# Nanobody variants against a PaaI family thioesterase

The target was a PaaI family thioesterase from Syntrophomonadaceae.

Target sequence: MNSGVNEKLFVLIRDSISKTPFYNLLGLTLNELGPGFAEIGIVTRPEHTNPLGLIHGGVYMAMADAAMGNAVRSLGVKAVTVECSTSLIAASGLNEKMVAQGKVLKAGKSLFFVEASLFCGDKLIAHSKGTFYKAGDIDI

Starting nanobody, numbered sequentially along the chain: QLQLVESGGGLVQAGGSLRLSCTASGSIQSMGWFRQGPGKEREFVAVISRNGFYIYYVDSVKGRFTISRDNAKNTLYLQMNSLKSEDTAVYYCAARDLSDIPDKYWGKGTRVTVSS

Nothing here was measured; every structure and outcome is a prediction.

## Binder framework and loop residues 30 and 99–101

Trial 1 tried S30H with V47Y; binding to the target dropped, per the model. Neither the starting binder nor this variant could be placed reliably on the target, so contacts could not explain the result. The starting sequence remained the working design.

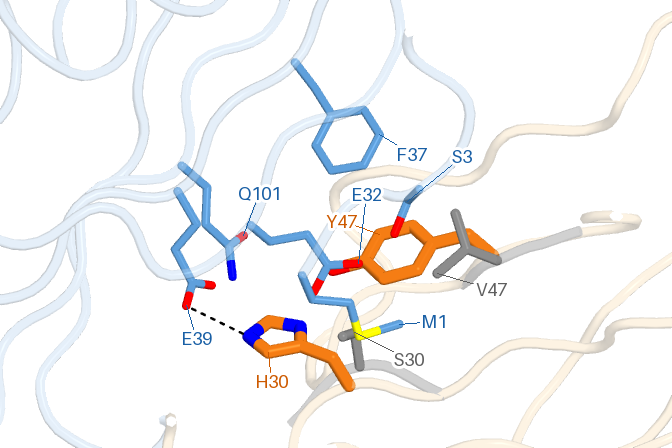
Binder swaps S30H and V47Y, with old side chains in gray, new ones in orange, and target M1, S3, E32, F37, E39 and Q101 in blue. In every panel, a dashed line is a polar contact in that particular model; the discussion ignores those that don't recur across predictions.

With D100Q, in trial 2, the complex seemed more loosely bound in the prediction. The swap removed a negative charge, but the binding arrangement was uncertain both before and after, leaving the cause unknown. It was not kept.

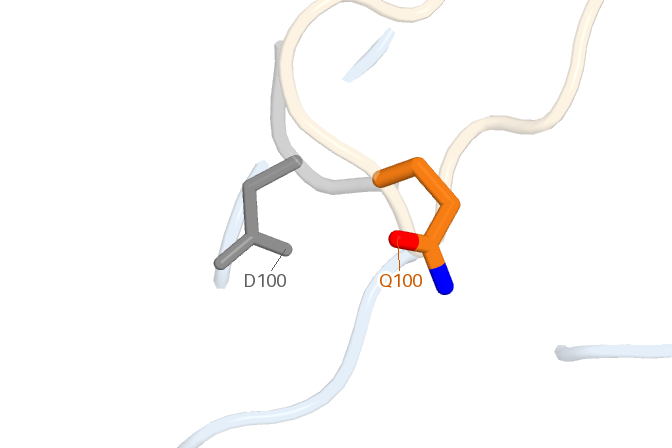
Binder swap D100Q, with the old binder laid onto the new pose and no target residue close enough to draw.

In trial 3, I101P was expected to strengthen the complex. The binder now took a well-defined position, although its P101 made no lasting contact with the target. Proline restricts the backbone, so it may have helped indirectly by holding the long third binding loop in a suitable shape. I101P entered the working design.

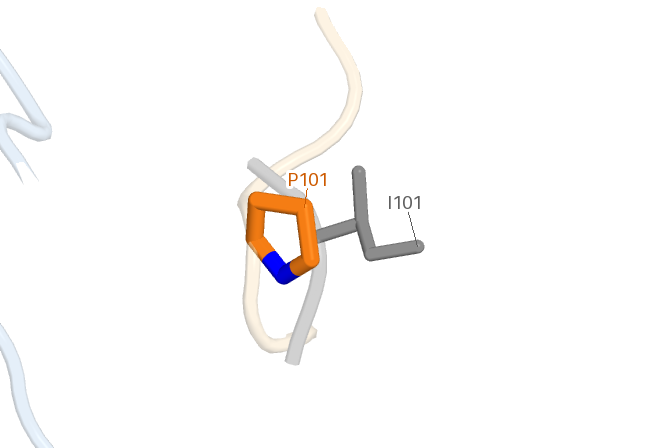
Binder swap I101P, with no target residue near enough to show.

The predicted effect of Y56K and S99R in trial 4, judged against the working design, was a reduction in binding. Binder Y56 had rested against target P35 and F37, whereas lysine reached only P35. Binder position 99 kept its backbone hydrogen bond to target K97, and arginine added no contact. Elsewhere, binder N51 lost a hydrogen bond to target Q101, and binder D100 left target V43. Losing the aromatic ring was a plausible cause, though the swaps were not separated. Both were dropped.

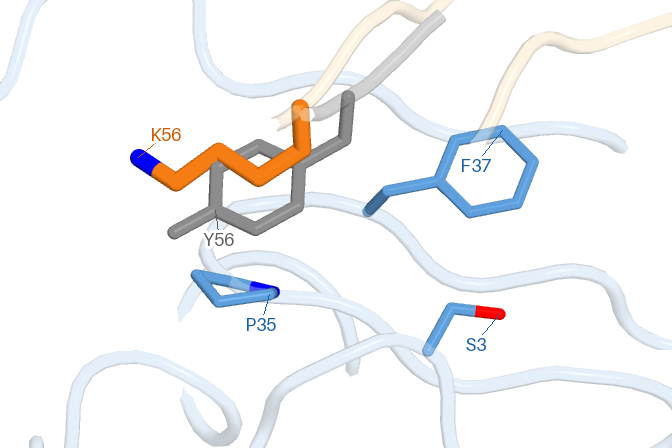
Binder swap Y56K beside target S3, P35 and F37.

Trial 5 tried D100Q again, now alongside P101; modelled binding fell sharply. Binder D100 had lain against target V43, while the glutamine variant had no dependable placement. That contact alone did not explain so large a loss. The working design kept D100.

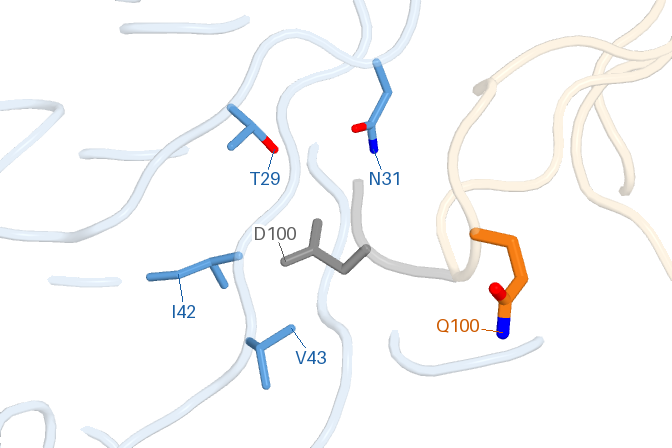
Binder swap D100Q, with the variant laid onto the earlier design's pose near target T29, N31, I42 and V43.

## The surface around target F37 and Q101

With V47Y and S99T, in trial 6, the modelled complex seemed far more loosely bound. Binder V47 had fitted against target S3 and F37, and binder S99 had made a backbone hydrogen bond to target K97. Afterwards, the binder's position was unresolved. Tyrosine may have been too bulky for the valine's space, which would also fit trial 1, but V47Y was never tested alone. Neither swap was retained.

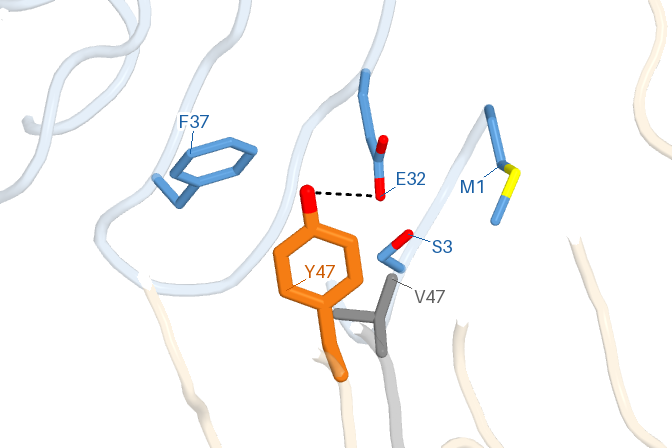
Binder swap V47Y among target M1, S3, E32 and F37.

In trial 7, F53W and Y54M were expected to weaken the complex. Binder F53 had covered target Q101, K103, E115 and S117, with a backbone hydrogen bond to K103. Binder Y54 had hydrogen-bonded to target E32 and leaned on E32, F37 and Q101. The variant could not be positioned with any certainty. Tryptophan might have crowded its site, or methionine might have been a poor substitute for tyrosine's ring and hydroxyl. The pair was set aside.

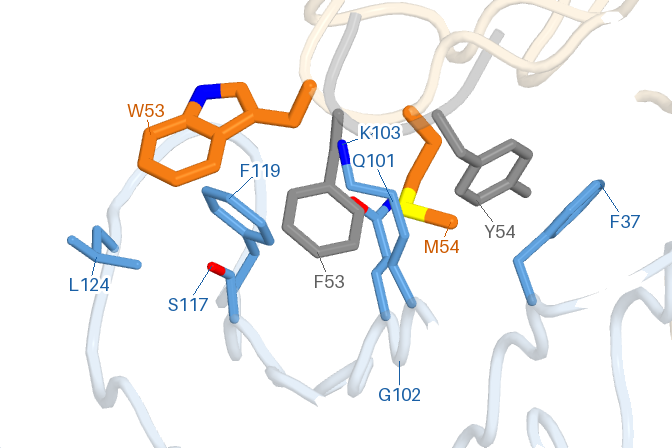
Binder swaps F53W and Y54M, with target residues including F37, Q101, K103 and S117.

The computed effect of Y56R in trial 8 was a large reduction in binding. The packing of binder Y56 against target P35 and F37 gave way to an ill-defined complex. Together with trial 4, this suggested that these nonpolar rings suited an aromatic partner better than a flexible, positively charged chain. Y56 stayed.

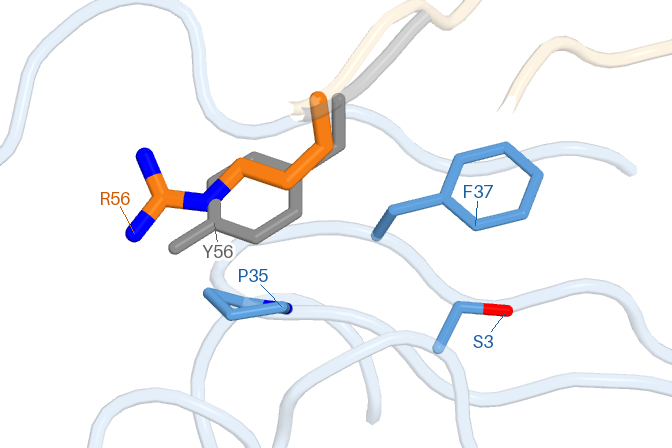
Binder swap Y56R next to target S3, P35 and F37.

Trial 9 tried Y54R; binding dropped steeply, per the model. Binder Y54 had engaged target E32, F37 and Q101, but with arginine no reliable arrangement emerged. Although arginine can pair with glutamate, the tyrosine ring's fit apparently mattered more, consistent with trial 7. The swap was discarded.

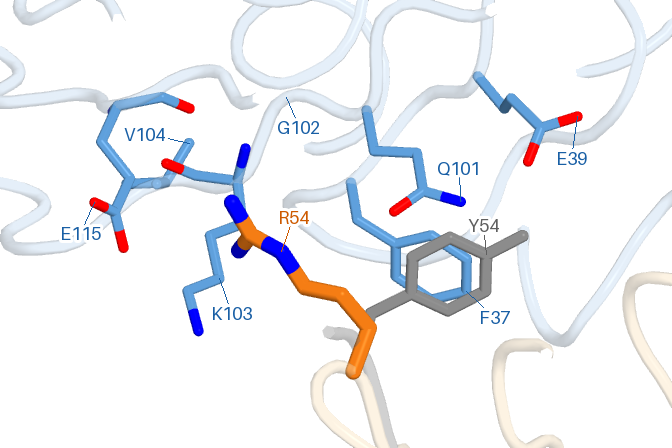
Binder swap Y54R, with the variant laid onto the earlier design's pose near target F37, E39, Q101 and K103.

With S49T, in trial 10, the predicted complex seemed far more tightly bound. Binder S49 had only grazed target Q101, whereas threonine settled against target F37. Binder Y54 also gained contact with target K103, while binder N51 lost its hydrogen bond to target Q101. Threonine's extra methyl group probably filled a small gap beside the phenyl ring. S49T joined the working design.

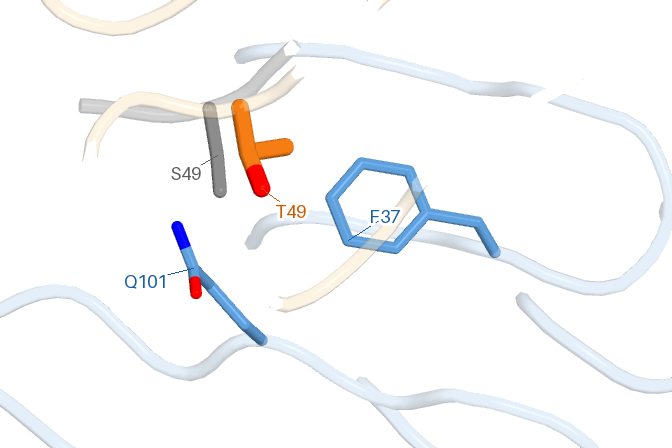
Binder swap S49T with target F37 and Q101.

## The loops facing target E32, K97 and G121

In trial 11, S30Y and D100F were expected to weaken the complex greatly. Binder S30 had hydrogen-bonded to target E32, and binder D100 had touched target V43 and K97. With aromatic rings replacing both small polar groups, the binder had no clear placement. Crowding at either site was possible, and both swaps were left behind.

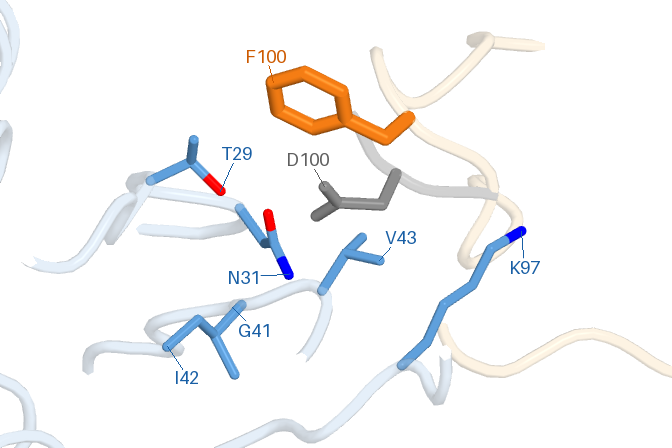
Binder swap D100F, with target residues including T29, N31, V43 and K97.

The modelled effect of L98W and S99Q in trial 12 was a reduction in binding. Binder position 98 traded a backbone hydrogen bond to target K97 for packing against target G121 and D122, while binder position 99 kept its own backbone bond to K97. The larger ring may have shifted the loop unfavorably, though a cost from glutamine could not be excluded. The working design was unchanged.

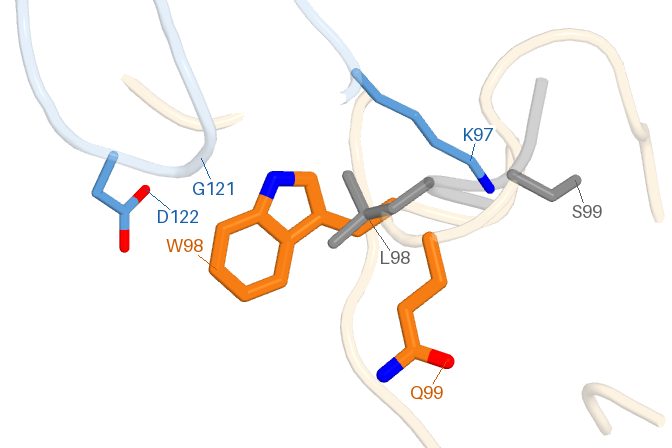
Binder swaps L98W and S99Q near target K97, G121 and D122.

Trial 13 tried D100Q with K104V; predicted binding rose. Binder Q100 kept the aspartate's contacts with target V43 and K97, extended to G41 and I42, and hydrogen-bonded to T29 and N31. Binder position 104 lay against target M1 before and after, and nonpolar valine may have suited that methionine better. D100Q alone had fared worse in trials 2 and 5, so the gain could have reflected K104V, a fit for glutamine that depended on S49T, or both. Both swaps were carried forward.

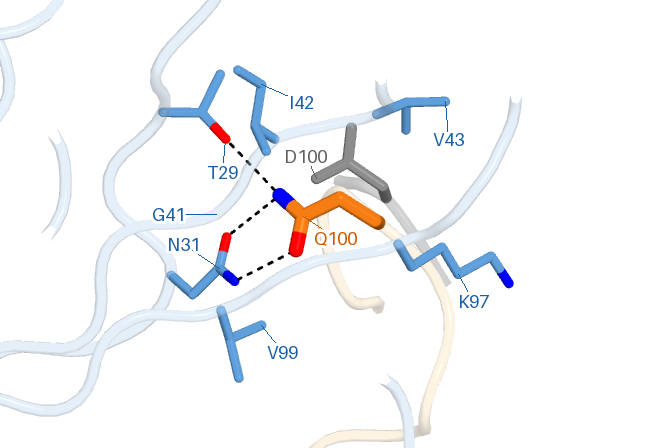
Binder swap D100Q among target T29, N31, G41, I42, V43, K97 and V99.

With I28T and Q29R, in trial 14, the computed complex seemed more tightly bound. Binder position 28 had no persistent target contact in either form. Binder Q29 had only brushed target E39 and Q101, whereas arginine lay along target V99 and hydrogen-bonded to the backbone of G121. Binder R50 gained packing against target D122, as did binder L98 against target G121. Binder Q100 exchanged its hydrogen bonds to target T29 and N31 for a bond to K97, and left G41. Arginine's reach was a likely contributor, but it was not isolated from I28T. Both entered the working design.

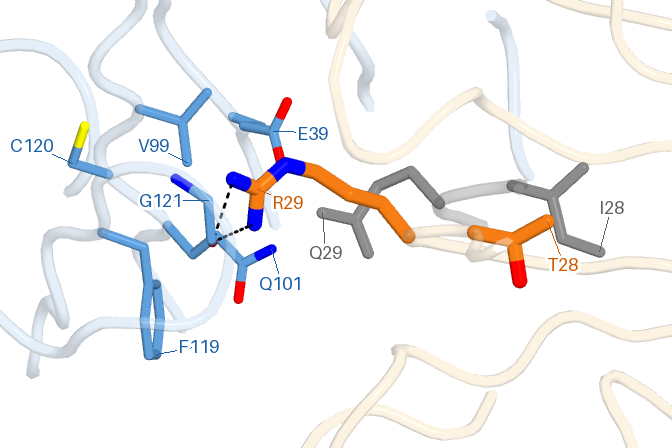
Binder swaps I28T and Q29R, with target residues including E39, V99, Q101 and G121.

In trial 15, V47L and L98V were expected to weaken the complex. Binder L47 kept contact with target S3 and added E32, but the shorter binder V98 left target G121 and only skimmed K97. Binder R29 lost its hold on target V99 and G121, and binder Q100 gave up its hydrogen bond to target K97 and returned to T29, N31 and G41. Either swap could have displaced the loops, and neither was kept.

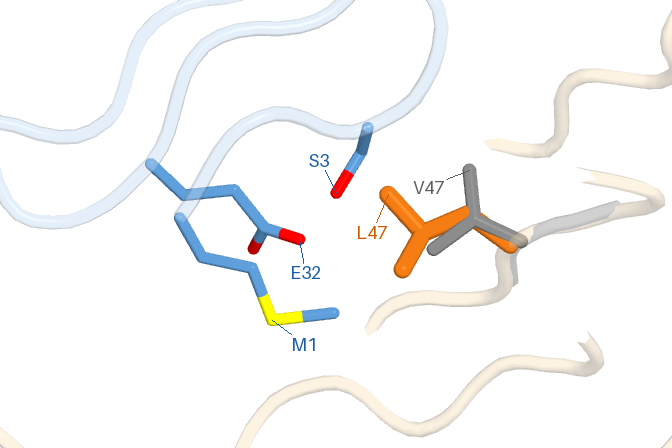
Binder swap V47L beside target M1, S3 and E32.

## The whole interface

The best design came from trial 14 and carried I28T, Q29R, S49T, D100Q, I101P and K104V. It had a well-defined modelled interface and was predicted to bind far better than the start.

Final sequence: QLQLVESGGGLVQAGGSLRLSCTASGSTRSMGWFRQGPGKEREFVAVITRNGFYIYYVDSVKGRFTISRDNAKNTLYLQMNSLKSEDTAVYYCAARDLSQPPDVYWGKGTRVTVSS

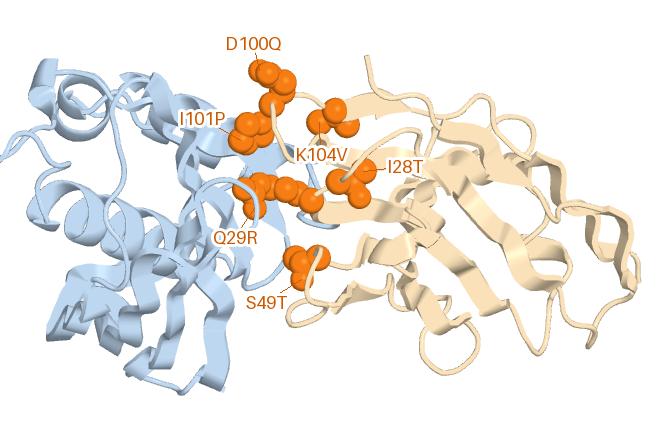
The final complex, with the target in pale blue, the binder in pale orange and side chains that differ from the start as orange spheres.

The predictions favored close packing around target P35 and F37, supplied by aromatic binder Y54 and Y56 and compact T49, with binder F53 against target Q101 and K103. At the target's N-terminus, nonpolar binder side chains made contact: F44 and V47 with target S3, and V104 with target M1.

Polar contacts completed the favored interface. Small binder S30 hydrogen-bonded to target E32, and long binder R29 reached the backbone of target G121. Binder R96 formed salt bridges with target E32 and E39, as did binder R50 with target D122, although neither arginine was varied. In the binder's long loop, the predictions favored proline at 101, which finally rested on target K97 and V99, and leucine at 98. Glutamine at 100 was favored only alongside T49 and V104.

The predictions argued most directly against replacing binder Y54 or Y56 with arginine. With less certainty, because the swaps came in pairs, they also disfavored extra bulk at binder positions 30, 47 and 53, an aromatic ring at 100, and either tryptophan or valine at 98.